Nanobody edits against a Haloarcula cupin type-2 domain-containing protein

Target, a cupin type-2 domain-containing protein from Haloarcula (possibly a single domain of it): MGYHHFAVDDIEPTPDRPSVQRSISDAAGLDNAAVNVYEVAPGDDIPLAYHYHDDQEELFYVLSGTLAVETPEGTYEVDENEVFVVEPDSPQRAHNPESATESVKTIVIGAPAVDDVHPYDPE

Starting nanobody, numbered sequentially along the chain: EVQLVESGGGQVETGGSLRLSCQASGSLDNFYFVAWFRQRPGKEREFVATIKIKDGETTYGSSVKGRFTISRDNAKSTVYLQMNSLKPEDTAVYYCYAYSRRSESWGQGTQVTVSS

In silico complex, binder last:
Amino acid sequence: MGYHHFAVDDIEPTPDRPSVQRSISDAAGLDNAAVNVYEVAPGDDIPLAYHYHDDQEELFYVLSGTLAVETPEGTYEVDENEVFVVEPDSPQRAHNPESATESVKTIVIGAPAVDDVHPYDPE
Amino acid sequence: EVQLVESGGGQVETGGSLRLSCQASGSLDNFYFVAWFRQRPGKEREFVATIKIKDGETTYGSSVKGRFTISRDNAKSTVYLQMNSLKPEDTAVYYCYAYSRRSESWGQGTQVTVSS
Repeated sequence: MGYHHFAVDDIEPTPDRPSVQRSISDAAGLDNAAVNVYEVAPGDDIPLAYHYHDDQEELFYVLSGTLAVETPEGTYEVDENEVFVVEPDSPQRAHNPESATESVKTIVIGAPAVDDVHPYDPE
Repeated sequence: EVQLVESGGGQVETGGSLRLSCQASGSLDNFYFVAWFRQRPGKEREFVATIKIKDGETTYGSSVKGRFTISRDNAKSTVYLQMNSLKPEDTAVYYCYAYSRRSESWGQGTQVTVSS
């Protein structure tokens, strides 16, 4: 039995990342879901760039800015207070376009917390 | 923190071969896969090849399949990219990338230039 309460800004960013990632799930020692907050500058991707998962469902909840999500069906623009959900076997690339005027802040949830990612070649 | 260092890049004529190496500063066992990406002039970084650390399964981008081979030597904490039948469009900076759910690392990149 356990409870955790902390400010996200007090979580140290994960080292050696191109985008700023703060892991809520690591900070709380959770094993069932990966829960991360990203701050994505214009021109940066949420890692891994274009990819898909075998079993993991992914959810993006945008806290500020507009997240661009490329898919084989087209590009989605996910605005503040909107959600984008990715089913298994669904390729996507979440990023902040270089033309953007502000950073994107988004919470990203992946469940189950498994290593099942595949890079995707859209060509 | 695992650091990745690429080597083996250089200039080669069309039809030639190069072997790139990616050496990790620590064990690769904590990663799900290691990959090669490349960035061609004026293009975004693109996927080239992966190898899963646990079972050795490989996948390749369509433009390199049949010409490039990714392999590993876990005892040396090293991943290789054998590039054969090189073409001018293979000219790029090649990056090594290691991924797991809790960690990822990029190398600094190594330049490959294929002259006609």

All structures and changes in binding were predicted by computation, and none was confirmed by measurement.

Mutant 1. Compared with the starting nanobody, the first parent, the binder carrying Y32F+E104Y showed a loss of predicted affinity. In CDR1, Y32 had rested against target D115, D116 and V117, while E104 in CDR3 had touched target P47 and formed a salt bridge with target R17. The mutant could not be placed reliably, so the lost charge pair was only a possible cause.

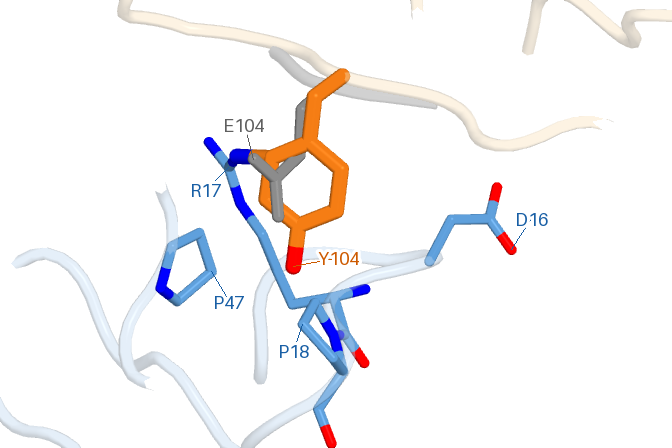
E104Y near target D16, R17, P18 and P47, with the old side chain gray, the new one orange and target residues blue. In every panel, a dashed line is a polar contact in that particular model; the description keeps to bonds found in a majority of the models.

Mutant 2. The binder bearing Y32F+Y99V was predicted to stick to the target worse than the parent. Both tyrosines, Y32 and CDR3 residue Y99, had contacted target V117. Removing a hydroxyl from one and the ring from the other may have left that patch poorly covered in this parent, but no dependable structure emerged to show it.

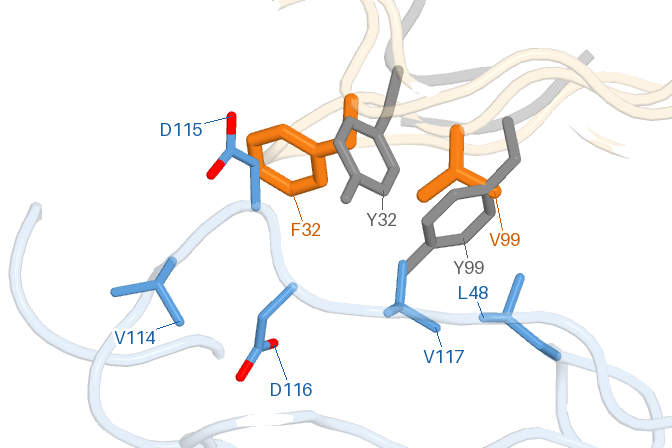
Y32F+Y99V with target L48 and V114 to V117.

Mutant 3. Computed against the parent, Y32K+S103H came out negative for binding. Lysine might have been expected to suit target D115 and D116, but it replaced a ring that had lain against them and target V117. S103 in CDR3 had only grazed target R17. The new contacts were too uncertain to interpret.

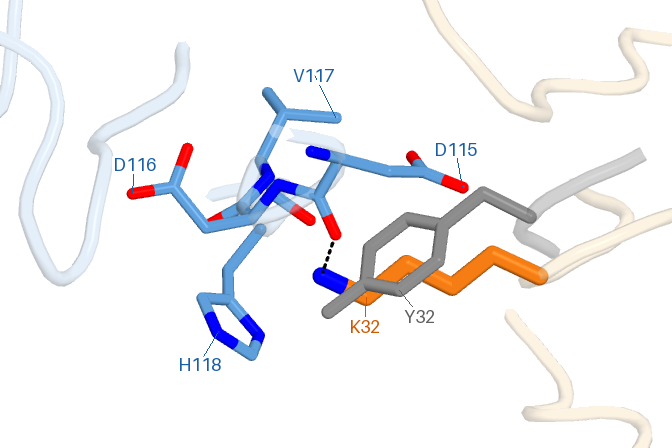
Y32K beside target D115, D116, V117 and H118.

Mutant 4. For F33G+R101W, the prediction was greatly enhanced binding, and this became the parent. In CDR3, R101 had contacted target A113 and V114. Tryptophan gave up a hydrogen bond to the target A113 backbone, but kept the position's backbone hydrogen bond to target D115 and spread across target D31, A33, A34 and A113 to D115. Its broad ring plausibly suited these mostly small, nonpolar residues. In CDR1, glycine lost the contacts of F33 with target L48, V117 and P119. The binder also shifted, taking Y32 off target D116 and bringing E44 near the like-charged target D45. Neither edit was tested alone, so the gain belonged to the pair.

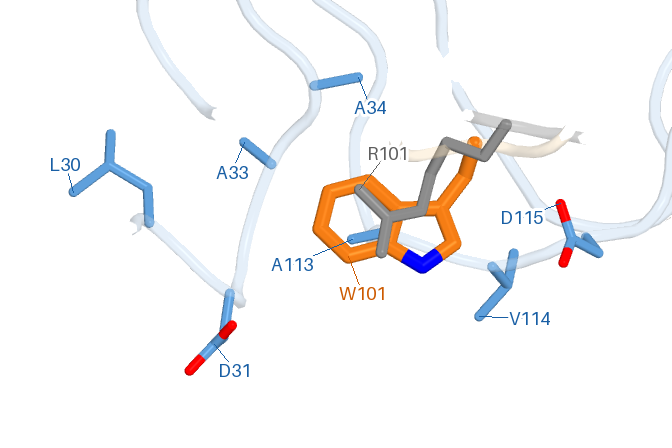
R101W among target L30, D31, A33, A34 and A113 to D115.

Mutant 5. With Y32F+E104Y, the binder was modelled to grip the target far worse than the parent. In the shifted parent, Y32 touched target D115 and V117, and E104 hydrogen-bonded to target Q21. The mutant had no trustworthy placement, but a bulky ring may have been a poor substitute for glutamate at this polar contact too.

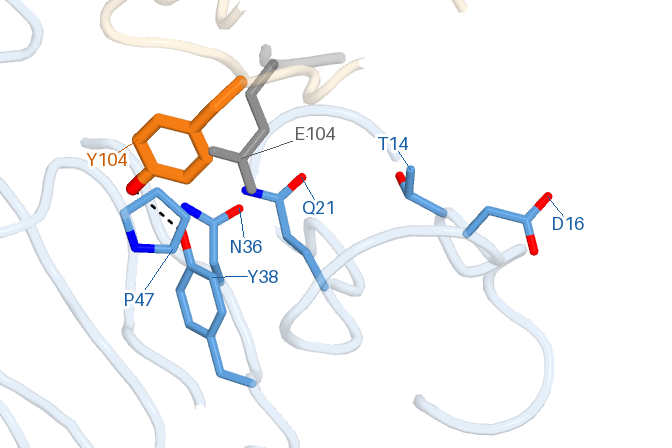
E104Y with target T14, D16, Q21, N36, Y38 and P47.

Mutant 6. The binder with Y99V+E104Y was predicted to underperform the parent by a wide margin. Y99 had leaned on target V117 and E104 on target Q21, and where their replacements sat was unresolved. E104Y had now accompanied a loss with two different partner edits, which cast suspicion on it without isolating it.

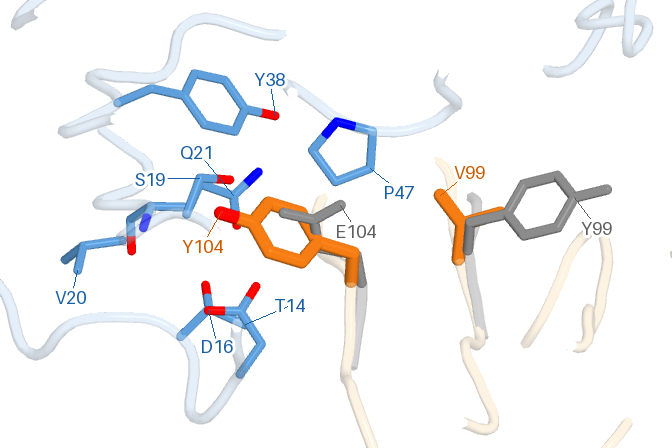
Y99V+E104Y laid onto the earlier design's pose, with target residues including D16, Q21, Y38 and P47.

Mutant 7. In comparison to the parent, the binder carrying Y32F+Y97T showed essentially no change in predicted affinity and was not kept. F32 still met target D115 and V117. In CDR3, Y97 had packed against target P47 and L48, whereas threonine only brushed the leucine. Neither the hydroxyl at 32 nor the ring at 97 appeared essential here.

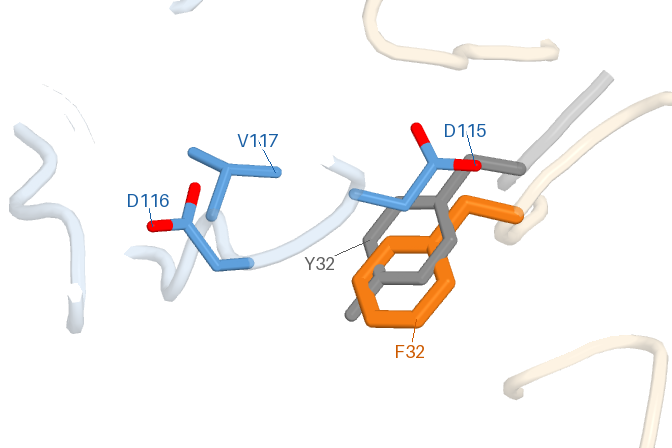
Y32F beside target D115, D116 and V117.

Mutant 8. The binder bearing T50W+Y97T was predicted to stick better than the parent, and both edits were carried forward. In CDR2, T50 had reached only target P119, while tryptophan covered target V117 as well, two nonpolar residues once contacted by binder F33. T97 again made scant contact with target L48. The added hydrophobic packing at 50 was the likelier source of the gain, though T50W was not tested alone.

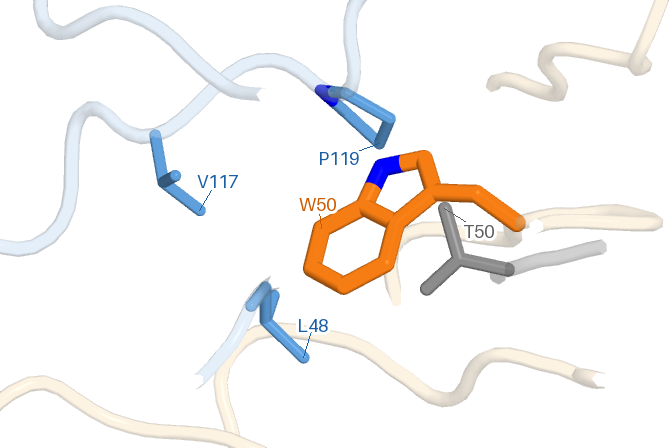
T50W with target L48, V117 and P119.

Mutant 9. Computed against the parent, Y32Q+Y99R was roughly flat for binding, and the parent stayed. Glutamine kept contact with target D115, added target D116, and exchanged packing on target V117 for a hydrogen bond to its backbone. R99 retained the tyrosine's contact with target L48 but lost target V117. The polar gains may have offset the lost packing.

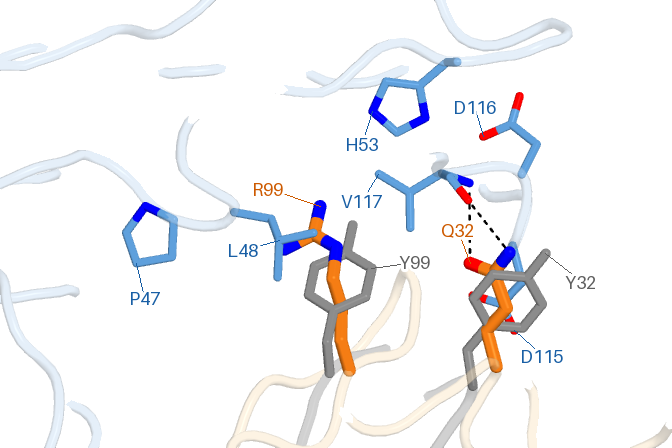
Y32Q+Y99R with target P47, L48, H53 and D115 to V117.

Mutant 10. The predicted call on W50I+E104W was sharply reduced binding. In this parent, W50 covered target V117 and P119, and E104 was again paired with target R17. No reliable complex was obtained, but shrinking the hydrophobic side chain and removing the charge could each have contributed.

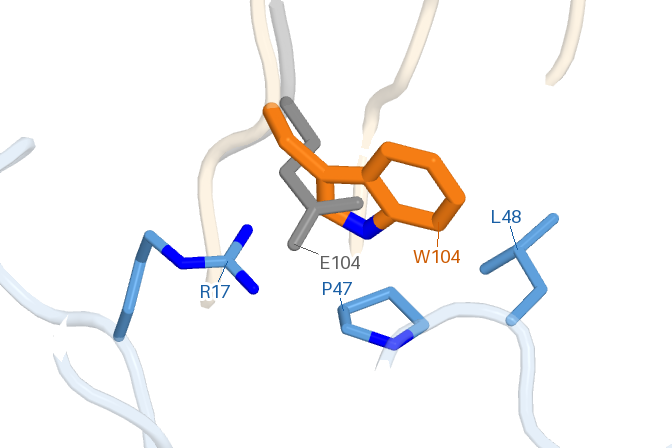
E104W laid onto the earlier design's pose, near target R17, P47 and L48.

Mutant 11. With W50F+S100R, the binder was expected to grip far worse than the parent. Phenylalanine offered target V117 and P119 a smaller ring, and arginine put a long, charged chain where CDR3 residue S100 had just skimmed target D115. With the mutant's placement uncertain, the contacts did not explain so large a loss.

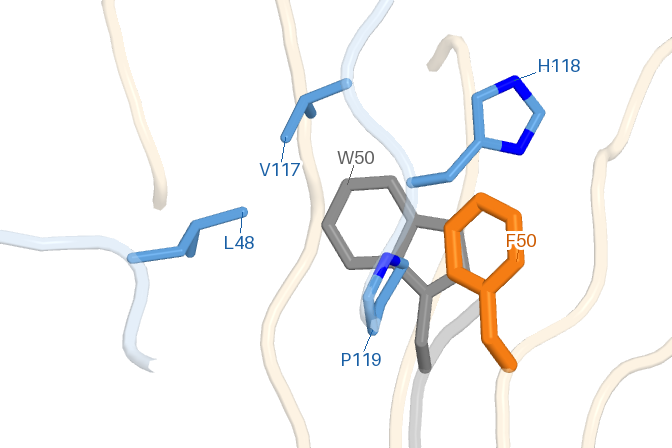
W50F with target L48, V117, H118 and P119.

Mutant 12. The binder with Y32L+W101I fell far short of the parent in predicted binding. Y32 had lain on target D115 and V117, and W101 had bridged the target stretches around A34 and V114. The model settled on no clear arrangement. Both replacements were hydrophobic, suggesting that ring size or shape mattered at one or both sites.

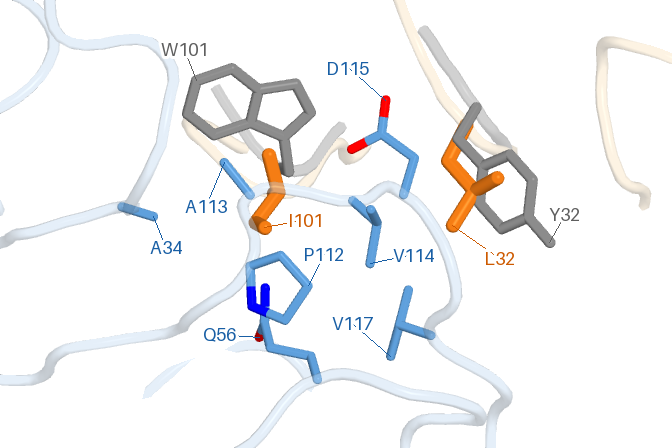
Y32L+W101I with target A34, Q56, P112 to D115 and V117.

Mutant 13. Relative to the parent, the binder carrying W50I+W101Y showed a large loss of predicted affinity. I50 kept target P119 but lost target V117. Y101 held target A113 to D115, including the backbone hydrogen bond, but no longer reached target D31, A33 or A34. Both footprints shrank, supporting the inference that the tryptophans were useful for their reach.

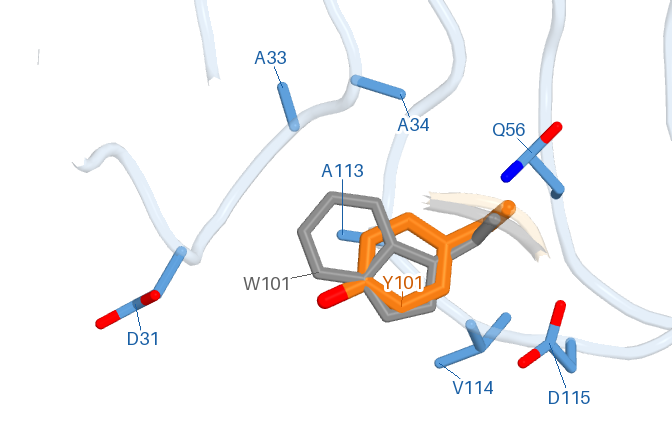
W101Y among target D31, A33, A34, Q56 and A113 to D115.

Mutant 14. The binder bearing Y32F+Y99V was computed to stick better than the parent and replaced it. F32 kept target D115 and V117 and added target D116, while V99 stayed on target L48 and released target V117. The same pair had been unfavorable in mutant 2. Possibly W50, now covering target V117, had made the ring at 99 dispensable, although the two parents also differed elsewhere.

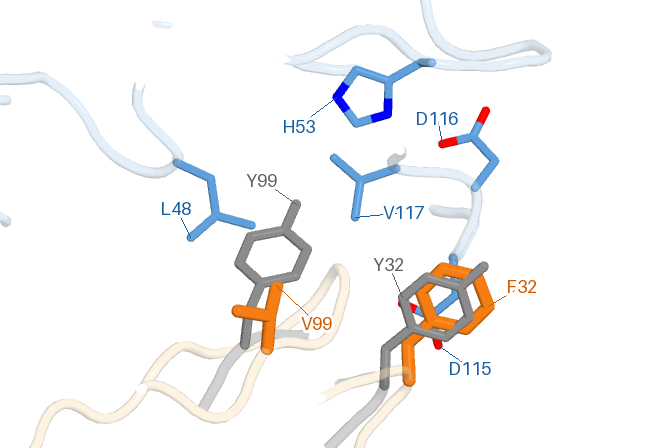
Y32F+Y99V with target L48, H53 and D115 to V117.

Mutant 15. With F32K+W101S, the predicted grip was far weaker than the parent's. The edits removed both rings flanking target D115, and the mutant could not be positioned with confidence. Serine was presumably too small to replace tryptophan, and any attraction between lysine and the target's aspartates did not make up the difference.

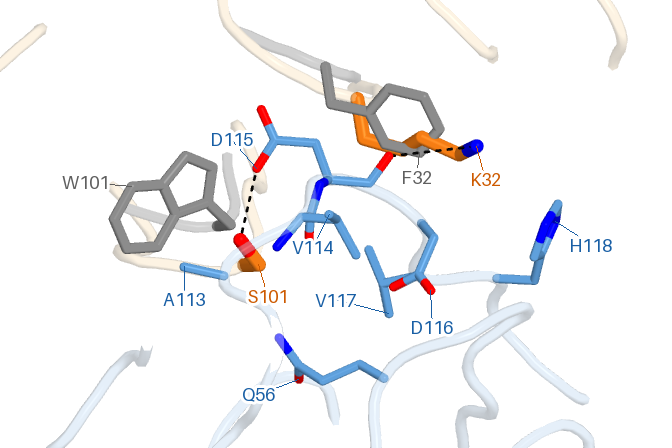
F32K+W101S with target Q56 and A113 to H118.

Mutant 16. The binder with W50T+W101R was predicted to underperform the parent severely. Restoring these starting residues removed the rings lying on target V117 and P119 and around target A34 and V114, and left no credible binding geometry. With binder F33, Y97 and Y99 already gone, too little nonpolar surface may have remained.

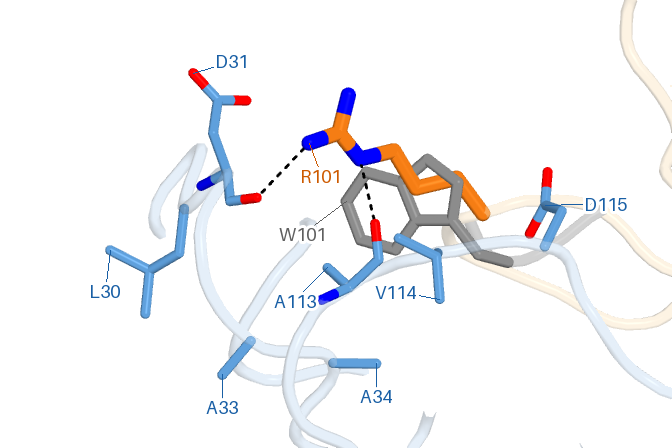
W101R among target L30, D31, A33, A34 and A113 to D115.

Mutant 17. Computed against the parent, K52S+S100N was negative for binding. Neither lysine nor serine at CDR2 position 52 made lasting contact with the target, and N100, like S100, only grazed target D115. The contacts did not account for the loss.

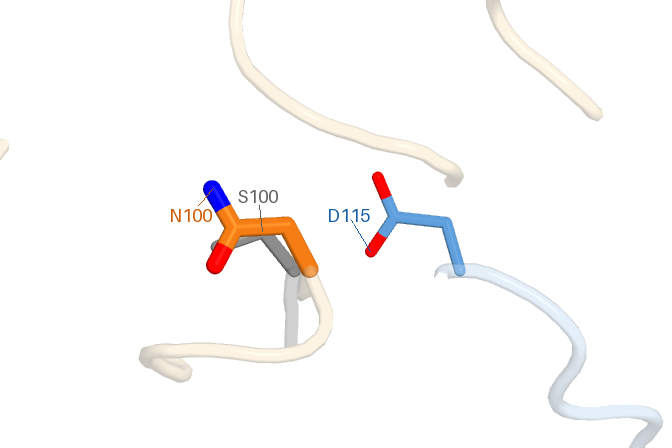
S100N beside target D115.

The best design was mutant 14, carrying Y32F+F33G+T50W+Y97T+Y99V+R101W relative to the start. Its predicted binding was far better than the starting nanobody's, and its interface was modelled with moderate confidence.

Final sequence: EVQLVESGGGQVETGGSLRLSCQASGSLDNFFGVAWFRQRPGKEREFVAWIKIKDGETTYGSSVKGRFTISRDNAKSTVYLQMNSLKPEDTAVYYCTAVSWRSESWGQGTQVTVSS

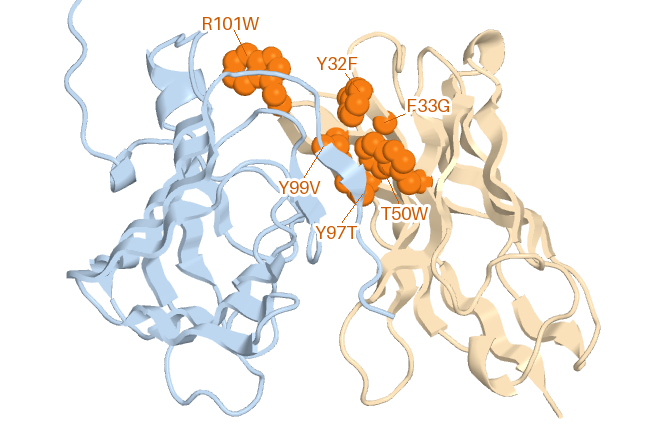
The final complex, with the target pale blue, the binder pale orange and side chains that differ from the start as orange spheres.

Overall, the predictions favored two broad aromatic side chains on the binder: W101 across target D31, A34 and A113 to D115, and W50 over target V117 and P119. Phenylalanine at 32 suited target D115 to V117, although glutamine was tolerated alongside R99. With both tryptophans present, small residues served at 33, 97 and 99, and V99 and framework F37 covered target L48. Polar contacts completed the site: binder E104, E44 and R102 formed salt bridges with target R17, R93 and D31 respectively, and binder S62 hydrogen-bonded to target D121, though of these only E104 was varied.

The predictions disfavored mutants that replaced either tryptophan, put an aromatic residue at 104 or lysine at 32, or enlarged S100. All of these preferences came from paired edits, and the reversal of Y32F+Y99V showed that they could depend on the rest of the interface.